Round-by-round notes on an antibody Fv against an RNA-binding protein

The target was an RNA-binding protein from an Actinomycetes bacterium.

Target sequence: MDEWRTYSVSLVSLDSPGEVDEFYKYRGDHLPEEGEIIDVVRFLRGRRIRARVTRVDANYKPQIAATQID

Starting antibody, heavy-chain then light-chain, each numbered sequentially: VH: QVQLQQSGPGLVKPSQTLSLTCGISGDPIATENAAWNWLRQSPSRGLEWLGRTYYLGIWDNDYAVSMKSRITINPDTSRNQFSLQLNSVTPEDTAVYYCARLSATEIGGKVIRTMVWGRGTLVTVSS VL: QSVLTQPPSASGTPGQRVTISCSGSSSNIGRRGGNWYQQVPGKPPKLLIYYNNKRPSGVSDRFSGSKSGTSASLAISGLQSEDEADYYCEALDIRKDINVFGGGTKLTVL

Predicted starting complex, target first:
Amino acid sequence: MDEWRTYSVSLVSLDSPGEVDEFYKYRGDHLPEEGEIIDVVRFLRGRRIRARVTRVDANYKPQIAATQID
Amino acid sequence: QVQLQQSGPGLVKPSQTLSLTCGISGDPIATENAAWNWLRQSPSRGLEWLGRTYYLGIWDNDYAVSMKSRITINPDTSRNQFSLQLNSVTPEDTAVYYCARLSATEIGGKVIRTMVWGRGTLVTVSS
Amino acid sequence: QSVLTQPPSASGTPGQRVTISCSGSSSNIGRRGGNWYQQVPGKPPKLLIYYNNKRPSGVSDRFSGSKSGTSASLAISGLQSEDEADYYCEALDIRKDINVFGGGTKLTVL
Repeated sequence: MDEWRTYSVSLVSLDSPGEVDEFYKYRGDHLPEEGEIIDVVRFLRGRRIRARVTRVDANYKPQIAATQID
Repeated sequence: QVQLQQSGPGLVKPSQTLSLTCGISGDPIATENAAWNWLRQSPSRGLEWLGRTYYLGIWDNDYAVSMKSRITINPDTSRNQFSLQLNSVTPEDTAVYYCARLSATEIGGKVIRTMVWGRGTLVTVSS
Repeated sequence: QSVLTQPPSASGTPGQRVTISCSGSSSNIGRRGGNWYQQVPGKPPKLLIYYNNKRPSGVSDRFSGSKSGTSASLAISGLQSEDEADYYCEALDIRKDINVFGGGTKLTVL
């Protein structure tokens, strides 16, 4: 429950606002809430960005959707 | 560039634990730019992905659903290697076992994922 | 059962063109495309095609790849005896966030 995990994130980036990038990870000990600002890391690329959570669904994969804010 | 050196016994008795190690040269294991995989290949099952370990400020693992109850993959940052342990083996676990580095690169604005494979280790499970 | 579906075998004669199919889904090949590996007996798989149709340096232009919908295809033109090998398709599955593989196709050069 309080163990840190990685969660997959479907991301809409500022560089390609009409496209979704499914290769980001959120690190946390629980799923974030909608509207929360989170740090995400592009898996295998080390790219870090800030994003606002737009959807959280434990039963959908990826479990998190977010939009890049900076 | 990055090279993988596998080691471990080639013969394991049924009900015992299969243990293999993959040494990494040319890249630190604690890079956020790679994931470290184990796969296997047998005539009856073909090529199977078993699981991976990776570092994103924390270590995490993903295991194939079919293997989840018996498998452990551990990184060892001090030796720059990662291991496979597969418990309670049967003759159906006889296979060539591969370690592999999964990485990504960007070409023309596209992210491309590729694997670099170790040479493989034949493990026979037999009395 | 492998996640991606390939025919178990294929054959051709020297000089011919052979294609190998790989059937996936919208969460893998359909979304991010696929890769192809060649495995010569006794050796590990070697990357042959990545991102549907790209070749690493050192891979002959006789090998080409394509994607249509949720399926990928590998084509080998000017077939040679050295092409006798097992061929695997592979893709990232975005729902599982893991690499998935085909069952492999054994190519025989007659």

Both the structures and the binding changes below were computed, by a model that scores predicted interfaces; nothing was measured.

The first round took four mutations: heavy-chain Tyr54 to Phe, Asp60 to Ser and Leu102 to Phe, and light-chain Ile94 to Leu. Carrying them, the binder was predicted to attach less firmly, and the starting design stayed the current lead. In CDR-H2, Tyr54 had hydrogen-bonded to target Thr6; Phe54 lost that bond but still packed on Thr6 and Phe43. Asp60 had a salt bridge with target Arg5 that neutral Ser60 could not make, a likely part of the cost. Phe102 still packed on target Leu44, while light-chain Leu94 lost its packing on Glu22.

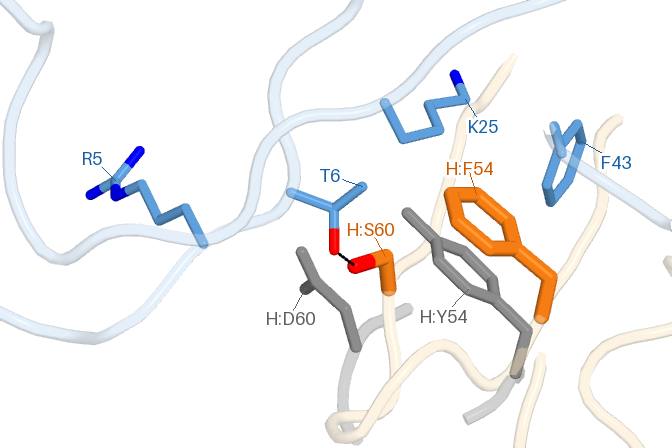
Heavy-chain Tyr54 to Phe and Asp60 to Ser, old side chains gray and new ones orange, with target Arg5, Thr6, Lys25 and Phe43 in blue. Each close-up shows one of several predicted models, with close polar atoms joined by dashes; some don't hold up in repeat predictions, and the text doesn't count them.

The next round paired heavy-chain Glu32 to Asn with Tyr54 to Glu. Predicted binding worsened greatly, so neither was kept. The model could not place this variant reliably, leaving no new contacts to read. In the current lead, Glu32 in CDR-H1 formed a salt bridge with target Arg48, which uncharged Asn could not replace; that may have contributed. Tyr54 had supplied its bond to Thr6 and packing on Phe43.

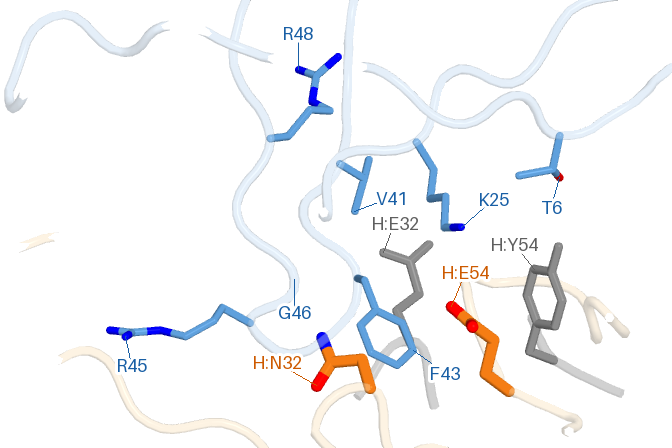
Heavy-chain Glu32 to Asn and Tyr54 to Glu, with target residues including Thr6, Lys25, Phe43 and Arg48.

Heavy-chain Leu102 to Glu and Arg113 to His, both in CDR-H3, came next. Together they were predicted to favor complex formation, a plain gain, and both entered the current lead. Glu102 still packed on target Leu44, as Leu102 had. His113 kept the contact with Leu44 and added Phe43. An aromatic ring beside Phe43 may have helped, but the two mutations were not separated.

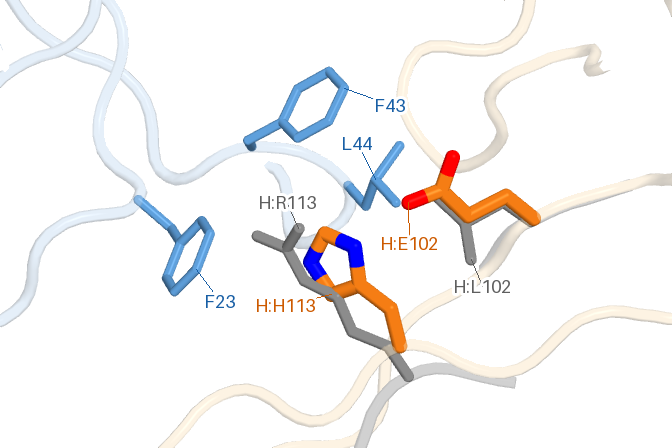
Heavy-chain Arg113 to His and Leu102 to Glu, with target Phe23, Phe43 and Leu44.

Then came heavy-chain Asn33 to Thr and His113 back to Arg, with light-chain Arg32 to Ala and Leu92 to Met. Applied to the current lead, the set was predicted to be about binding-neutral, and it was not carried forward. Thr33 packed on target Leu44, which Asn33 had only grazed, and Arg113 reached Phe23 as well as Phe43 and Leu44. Met92 held Leu92's place on Phe23, but Ala32 lost contact with it. Elsewhere, heavy-chain Asp60 lost its salt bridge with Arg5. Gains and losses may simply have offset each other.

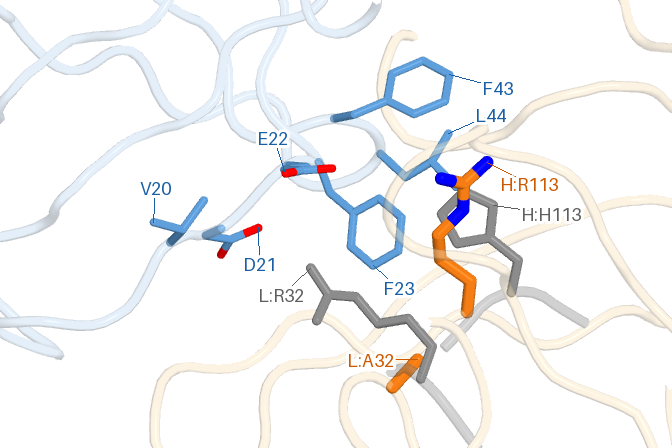
Heavy-chain His113 to Arg and light-chain Arg32 to Ala, with target residues including Glu22, Phe23, Phe43 and Leu44.

Heavy-chain Ala35 to Val was tried with light-chain Ile94 to Arg. With both, the binder was expected to attach far less firmly, and the current lead stood. No trustworthy interface was predicted. Ala35, in CDR-H1, had lightly touched target Phe43 and Leu44; Ile94, in CDR-L3, had packed on Glu22 and Phe23. Putting a charged side chain against Phe23 in place of a nonpolar one may have been costly.

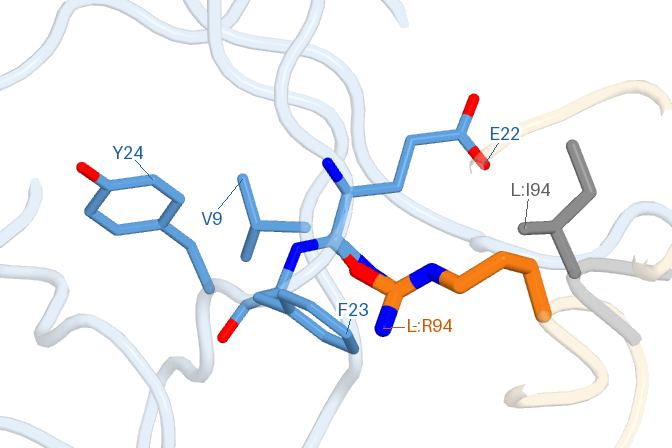
Light-chain Ile94 to Arg, with target Val9, Glu22, Phe23 and Tyr24.

The following round joined heavy-chain Arg52 to Tyr with light-chain Ile94 to Lys. Modelled binding worsened greatly, and both were dropped. Arg52, in CDR-H2, had packed on target Phe43 despite lying near the like charge of Lys25. Tyr52 would remove that repulsion, yet the complex could not be modelled with confidence. Lys94, like Arg94 before it, replaced a nonpolar contact with a charge, which may be part of the reason.

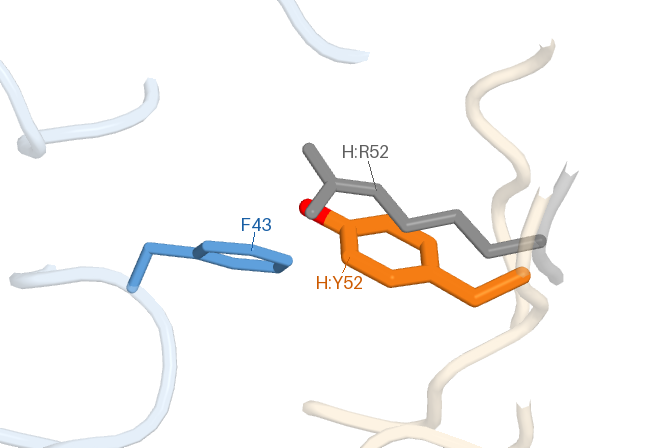
Heavy-chain Arg52 to Tyr, laid onto the earlier design's pose, with target Phe43.

Heavy-chain Tyr54 to Arg and His113 to Ala were combined next. The pair was predicted to disfavor complex formation strongly, and the current lead was unchanged. Again the variant had no dependable predicted placement. Tyr54 had joined a hydrogen bond to target Thr6 with packing on Phe43, while His113 had covered Phe43 and Leu44. Both mutations removed an aromatic ring from beside Phe43, a plausible source of the loss.

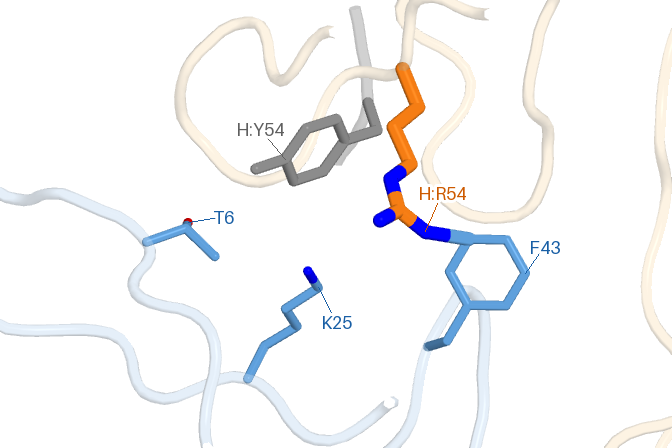
Heavy-chain Tyr54 to Arg, with target Thr6, Lys25 and Phe43.

Heavy-chain Ala35 to Ser went in with light-chain Asp97 to Ser. Applied to the current lead, they were predicted to disfavor binding by a wide margin, and neither was retained. Asp97, in CDR-L3, had hydrogen-bonded to target Ser8 and formed a salt bridge with Lys25. Ser97 has no charge to offer Lys25, which probably hurt. Ala35 had made only slight contact with Phe43 and Leu44, so its share is unclear.

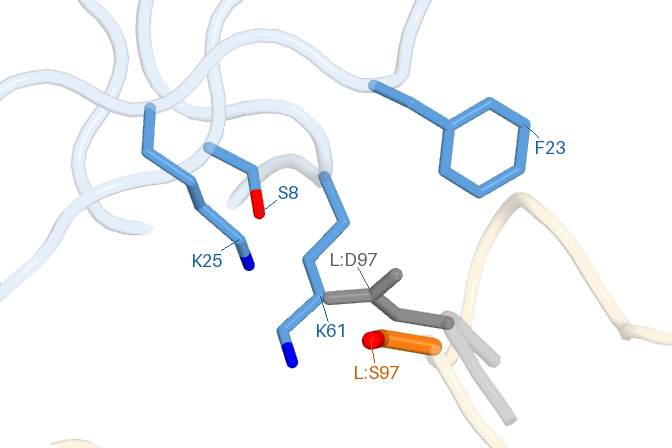
Light-chain Asp97 to Ser, laid onto the earlier design's pose, with target Ser8, Phe23, Lys25 and Lys61.

Four CDR-H3 mutations followed on the heavy-chain: Glu102 to Gly, Ala104 to Val, Gly109 to Ala and Lys110 to Tyr. With them, the binder was predicted to attach far less firmly, and the current lead held. Glu102 had packed on target Leu44, Ala104 on Leu44 and Arg45, and Gly109 had given a backbone hydrogen bond to Arg42; Lys110 only grazed Arg42. Gly102 has no side chain to cover Leu44, one possible cause among several.

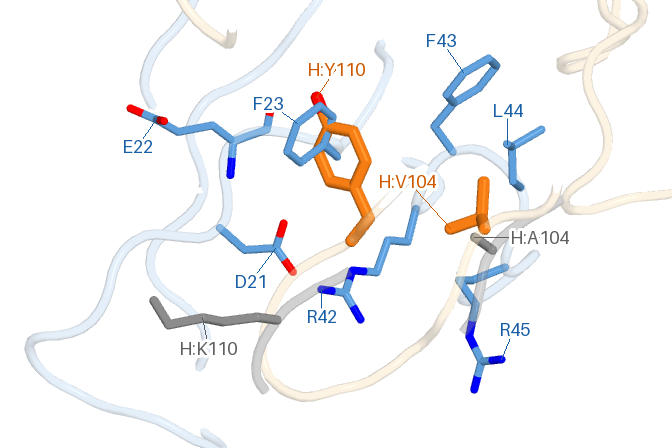
Heavy-chain Lys110 to Tyr and Ala104 to Val, laid onto the earlier design's pose, with target residues including Arg42, Phe43, Leu44 and Arg45.

Heavy-chain Glu102 to Met and Ala104 to Glu returned to the same loop. Predicted binding improved plainly, and both joined the current lead. Met102 still packed on target Leu44. Glu104 kept Ala104's packing on Leu44, gained a backbone-to-backbone hydrogen bond there, and formed a salt bridge with Arg45. That new charge pairing is a likely contributor, though Met102 arrived with it. Heavy-chain Leu56 gave up its packing on Thr6 and Phe43.

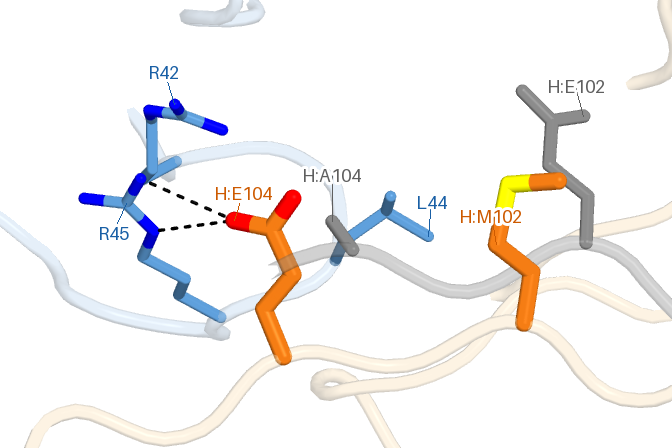
Heavy-chain Ala104 to Glu and Glu102 to Met, with target Arg42, Leu44 and Arg45.

The next set was heavy-chain Asn33 to Thr with light-chain Arg32 to Ile, Leu92 to Met and Asp93 to Glu. It was predicted to favor complex formation, again plainly, and all four were carried forward. Arg32, in CDR-L1, had a salt bridge with target Asp21 and packed on Phe23; Ile32 kept only the Phe23 packing, a nonpolar match. Thr33 stayed on Arg45 and Met92 on Phe23, while residue 93 had no steady contact. Light-chain Arg95 gained packing on Tyr60, and Asp97 on Lys61. With so much lost at residue 32, the contacts do not fully explain the gain.

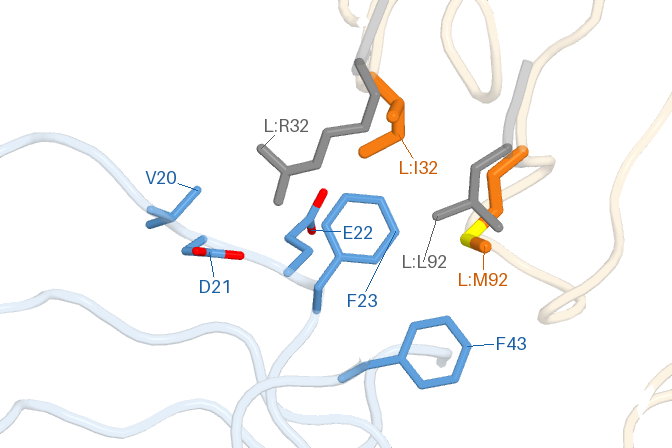
Light-chain Arg32 to Ile and Leu92 to Met, with target residues including Asp21, Glu22 and Phe23.

Heavy-chain Met102 to Leu and Met115 to Lys were then tested. Together they were predicted to be about binding-neutral, so the current lead was kept. Leu102 packed on target Leu44 and also Phe43; residue 115 had no steady contact either way. Glu104 gained a salt bridge with Arg42 but lost its backbone bond with Leu44. One nonpolar side chain replacing another at 102 may explain the small change.

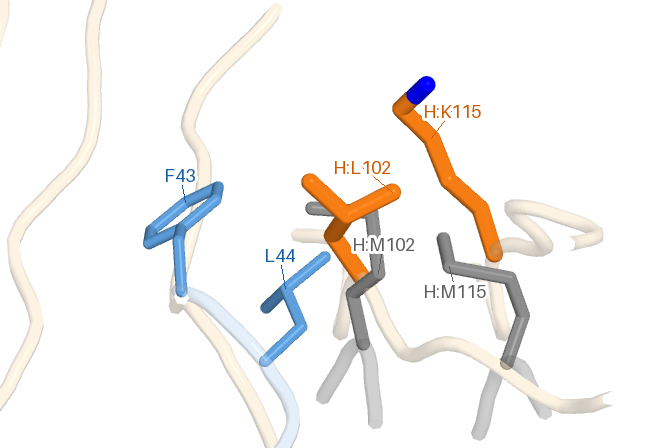
Heavy-chain Met102 to Leu and Met115 to Lys, with target Phe43 and Leu44.

Heavy-chain His113 to Arg came back, now with Thr114 to Glu. Carrying both, the binder was predicted to attach less firmly, and they were set aside. In this lead His113 only brushed target Leu44, and Arg113 did the same. Residue 114 lacked steady contact before and after. The contacts do not account for the drop.

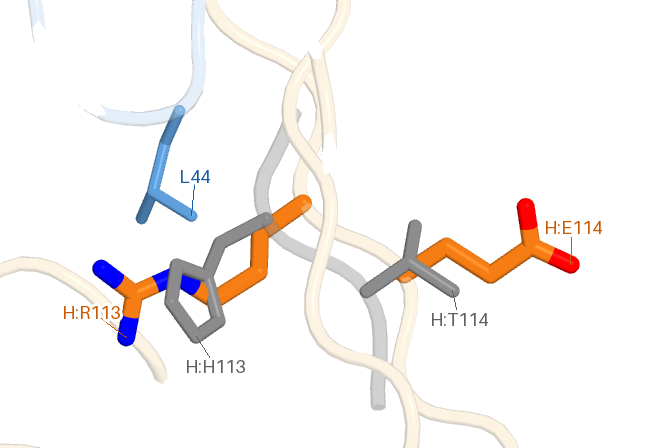
Heavy-chain His113 to Arg and Thr114 to Glu, with target Leu44.

Next were heavy-chain Tyr54 to Thr and Leu56 to Met, plus light-chain Arg31 to Gly and Ile32 to Gly. Computed binding worsened greatly, and none was adopted. Thr54 kept packing on target Phe43 but lost the bond to Thr6. Met56 lost Val41 while keeping Lys25 and the backbone bond to Arg27. In CDR-L1, Arg31 had a salt bridge with Glu22 and Ile32 packed on Phe23; glycine, without a side chain, could do neither, probably a shared part of the loss.

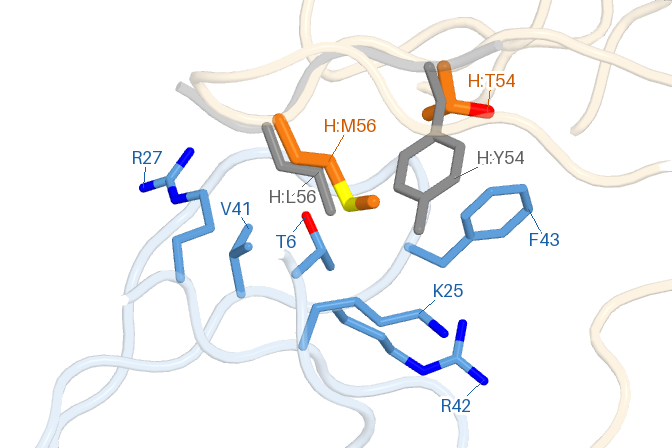
Heavy-chain Leu56 to Met and Tyr54 to Thr, with target residues including Thr6, Lys25, Val41 and Phe43.

Heavy-chain His113 to Arg was next paired with light-chain Lys54 to Gln, in CDR-L2. The pair was predicted to disfavor complex formation, and the current lead remained. Arg113 again only skimmed target Leu44, and residue 54 had no steady contact in either form. Light-chain Arg95 lost its hydrogen bond to Tyr60, which may matter, though nothing shows which mutation caused it.

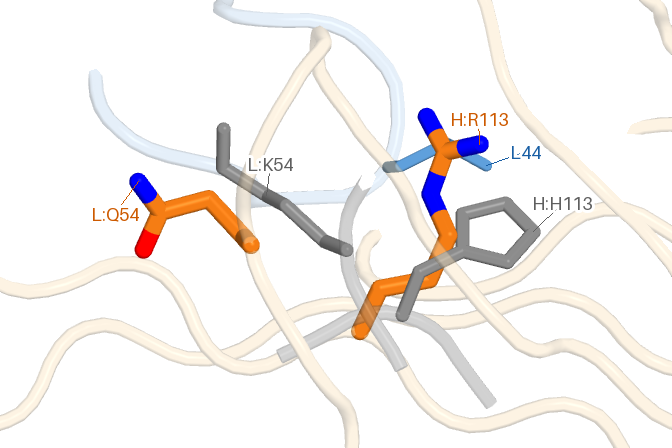
Heavy-chain His113 to Arg and light-chain Lys54 to Gln, with target Leu44.

Another round held heavy-chain Thr33 to Asn and Ile58 to Val, with light-chain Met92 to Leu and Asn99 to Asp. Applied to the current lead, they were predicted to disfavor binding, and all were left out. Ile58, in CDR-H2, had packed on target Trp4, Arg5, Thr6 and Arg27; the smaller Val58 kept only Arg27, a likely weakness. Asn33 and Leu92 preserved their predecessors' packing, and residue 99 had no steady contact. Heavy-chain Tyr54 also lost its bond to Thr6.

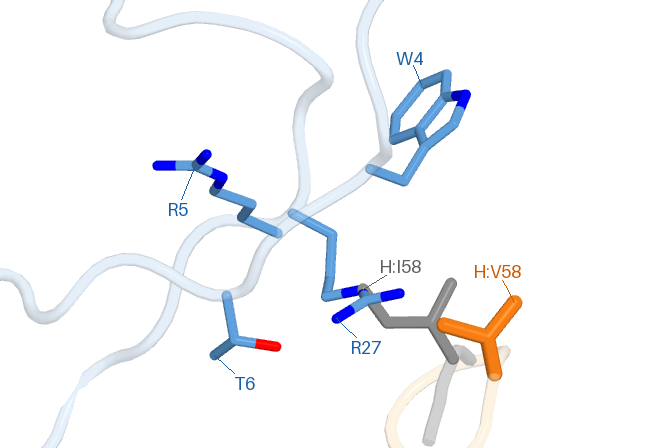
Heavy-chain Ile58 to Val, with target Trp4, Arg5, Thr6 and Arg27.

Heavy-chain Ala34 to Val was combined with Ile58 to Ala. With these, the binder was predicted to attach less firmly, and neither was taken up. Ala58 barely met target Arg27 and lost the rest of Ile58's packing, as expected of a much smaller side chain. Residue 34 grazed Leu44 before and after. Tyr54 again lost its bond to Thr6.

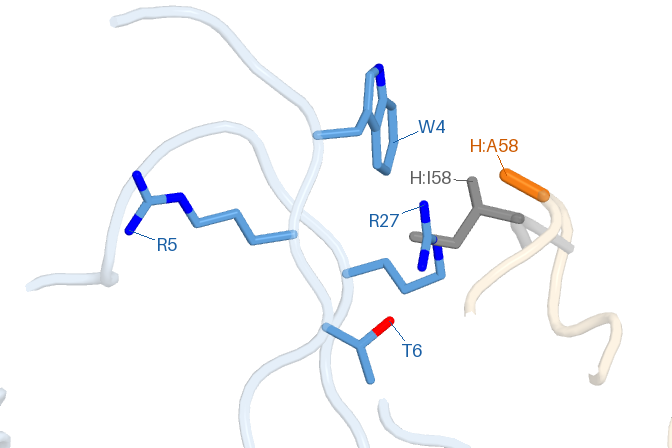
Heavy-chain Ile58 to Ala, with target Trp4, Arg5, Thr6 and Arg27.

The overall best was therefore the lead set by the round that brought in heavy-chain Thr33 and light-chain Ile32, Met92 and Glu93. It was predicted to bind far better than the starting antibody.

Final antibody, heavy-chain then light-chain: VH: QVQLQQSGPGLVKPSQTLSLTCGISGDPIATETAAWNWLRQSPSRGLEWLGRTYYLGIWDNDYAVSMKSRITINPDTSRNQFSLQLNSVTPEDTAVYYCARMSETEIGGKVIHTMVWGRGTLVTVSS VL: QSVLTQPPSASGTPGQRVTISCSGSSSNIGRIGGNWYQQVPGKPPKLLIYYNNKRPSGVSDRFSGSKSGTSASLAISGLQSEDEADYYCEAMEIRKDINVFGGGTKLTVL

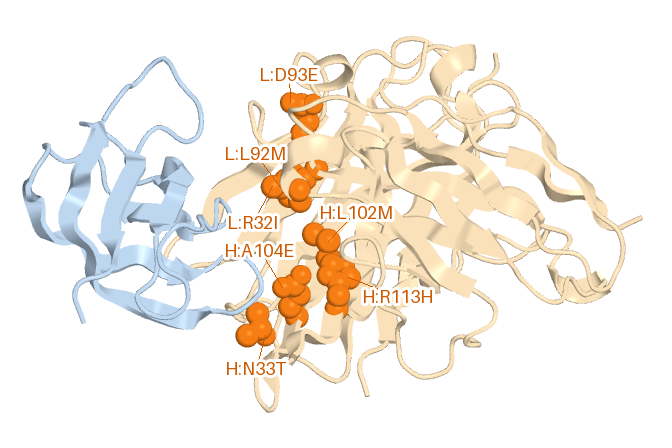
The whole final complex, with the target pale blue, the binder pale orange, and the side chains that differ from the start as orange spheres.

The predictions favor a binder that matches this target's basic patches with acids. Heavy-chain Glu32, Asp60 and Glu104 faced target Arg48, Thr6 and Arg45, and light-chain Asp97 faced Lys25 and Lys61; rounds that neutralized residue 32, 60 or 97 all lost. Light-chain Arg31 is the reverse case, a positive charge for target Glu22.

Between the charges, the target wants nonpolar cover. Heavy-chain Ile58 filled its site best, with Val and Ala both in losing rounds. Heavy-chain residue 102 suited Met or Leu against Leu44. Light-chain residue 92 accepted Leu or Met on Phe23, and Ile served at 32. Heavy-chain Tyr54 offered both a ring for Phe43 and a bond to Thr6; Phe, Glu, Arg and Thr there all came in losing rounds.

What to avoid, on these predictions, is charge at light-chain 94, glycine at light-chain 31 and 32, and changes to heavy-chain Ala35. His at heavy-chain 113 looks preferable to Arg, though less surely, since one exchange was neutral. Nearly all of this rests on mutations made together, so each position's own share remains uncertain.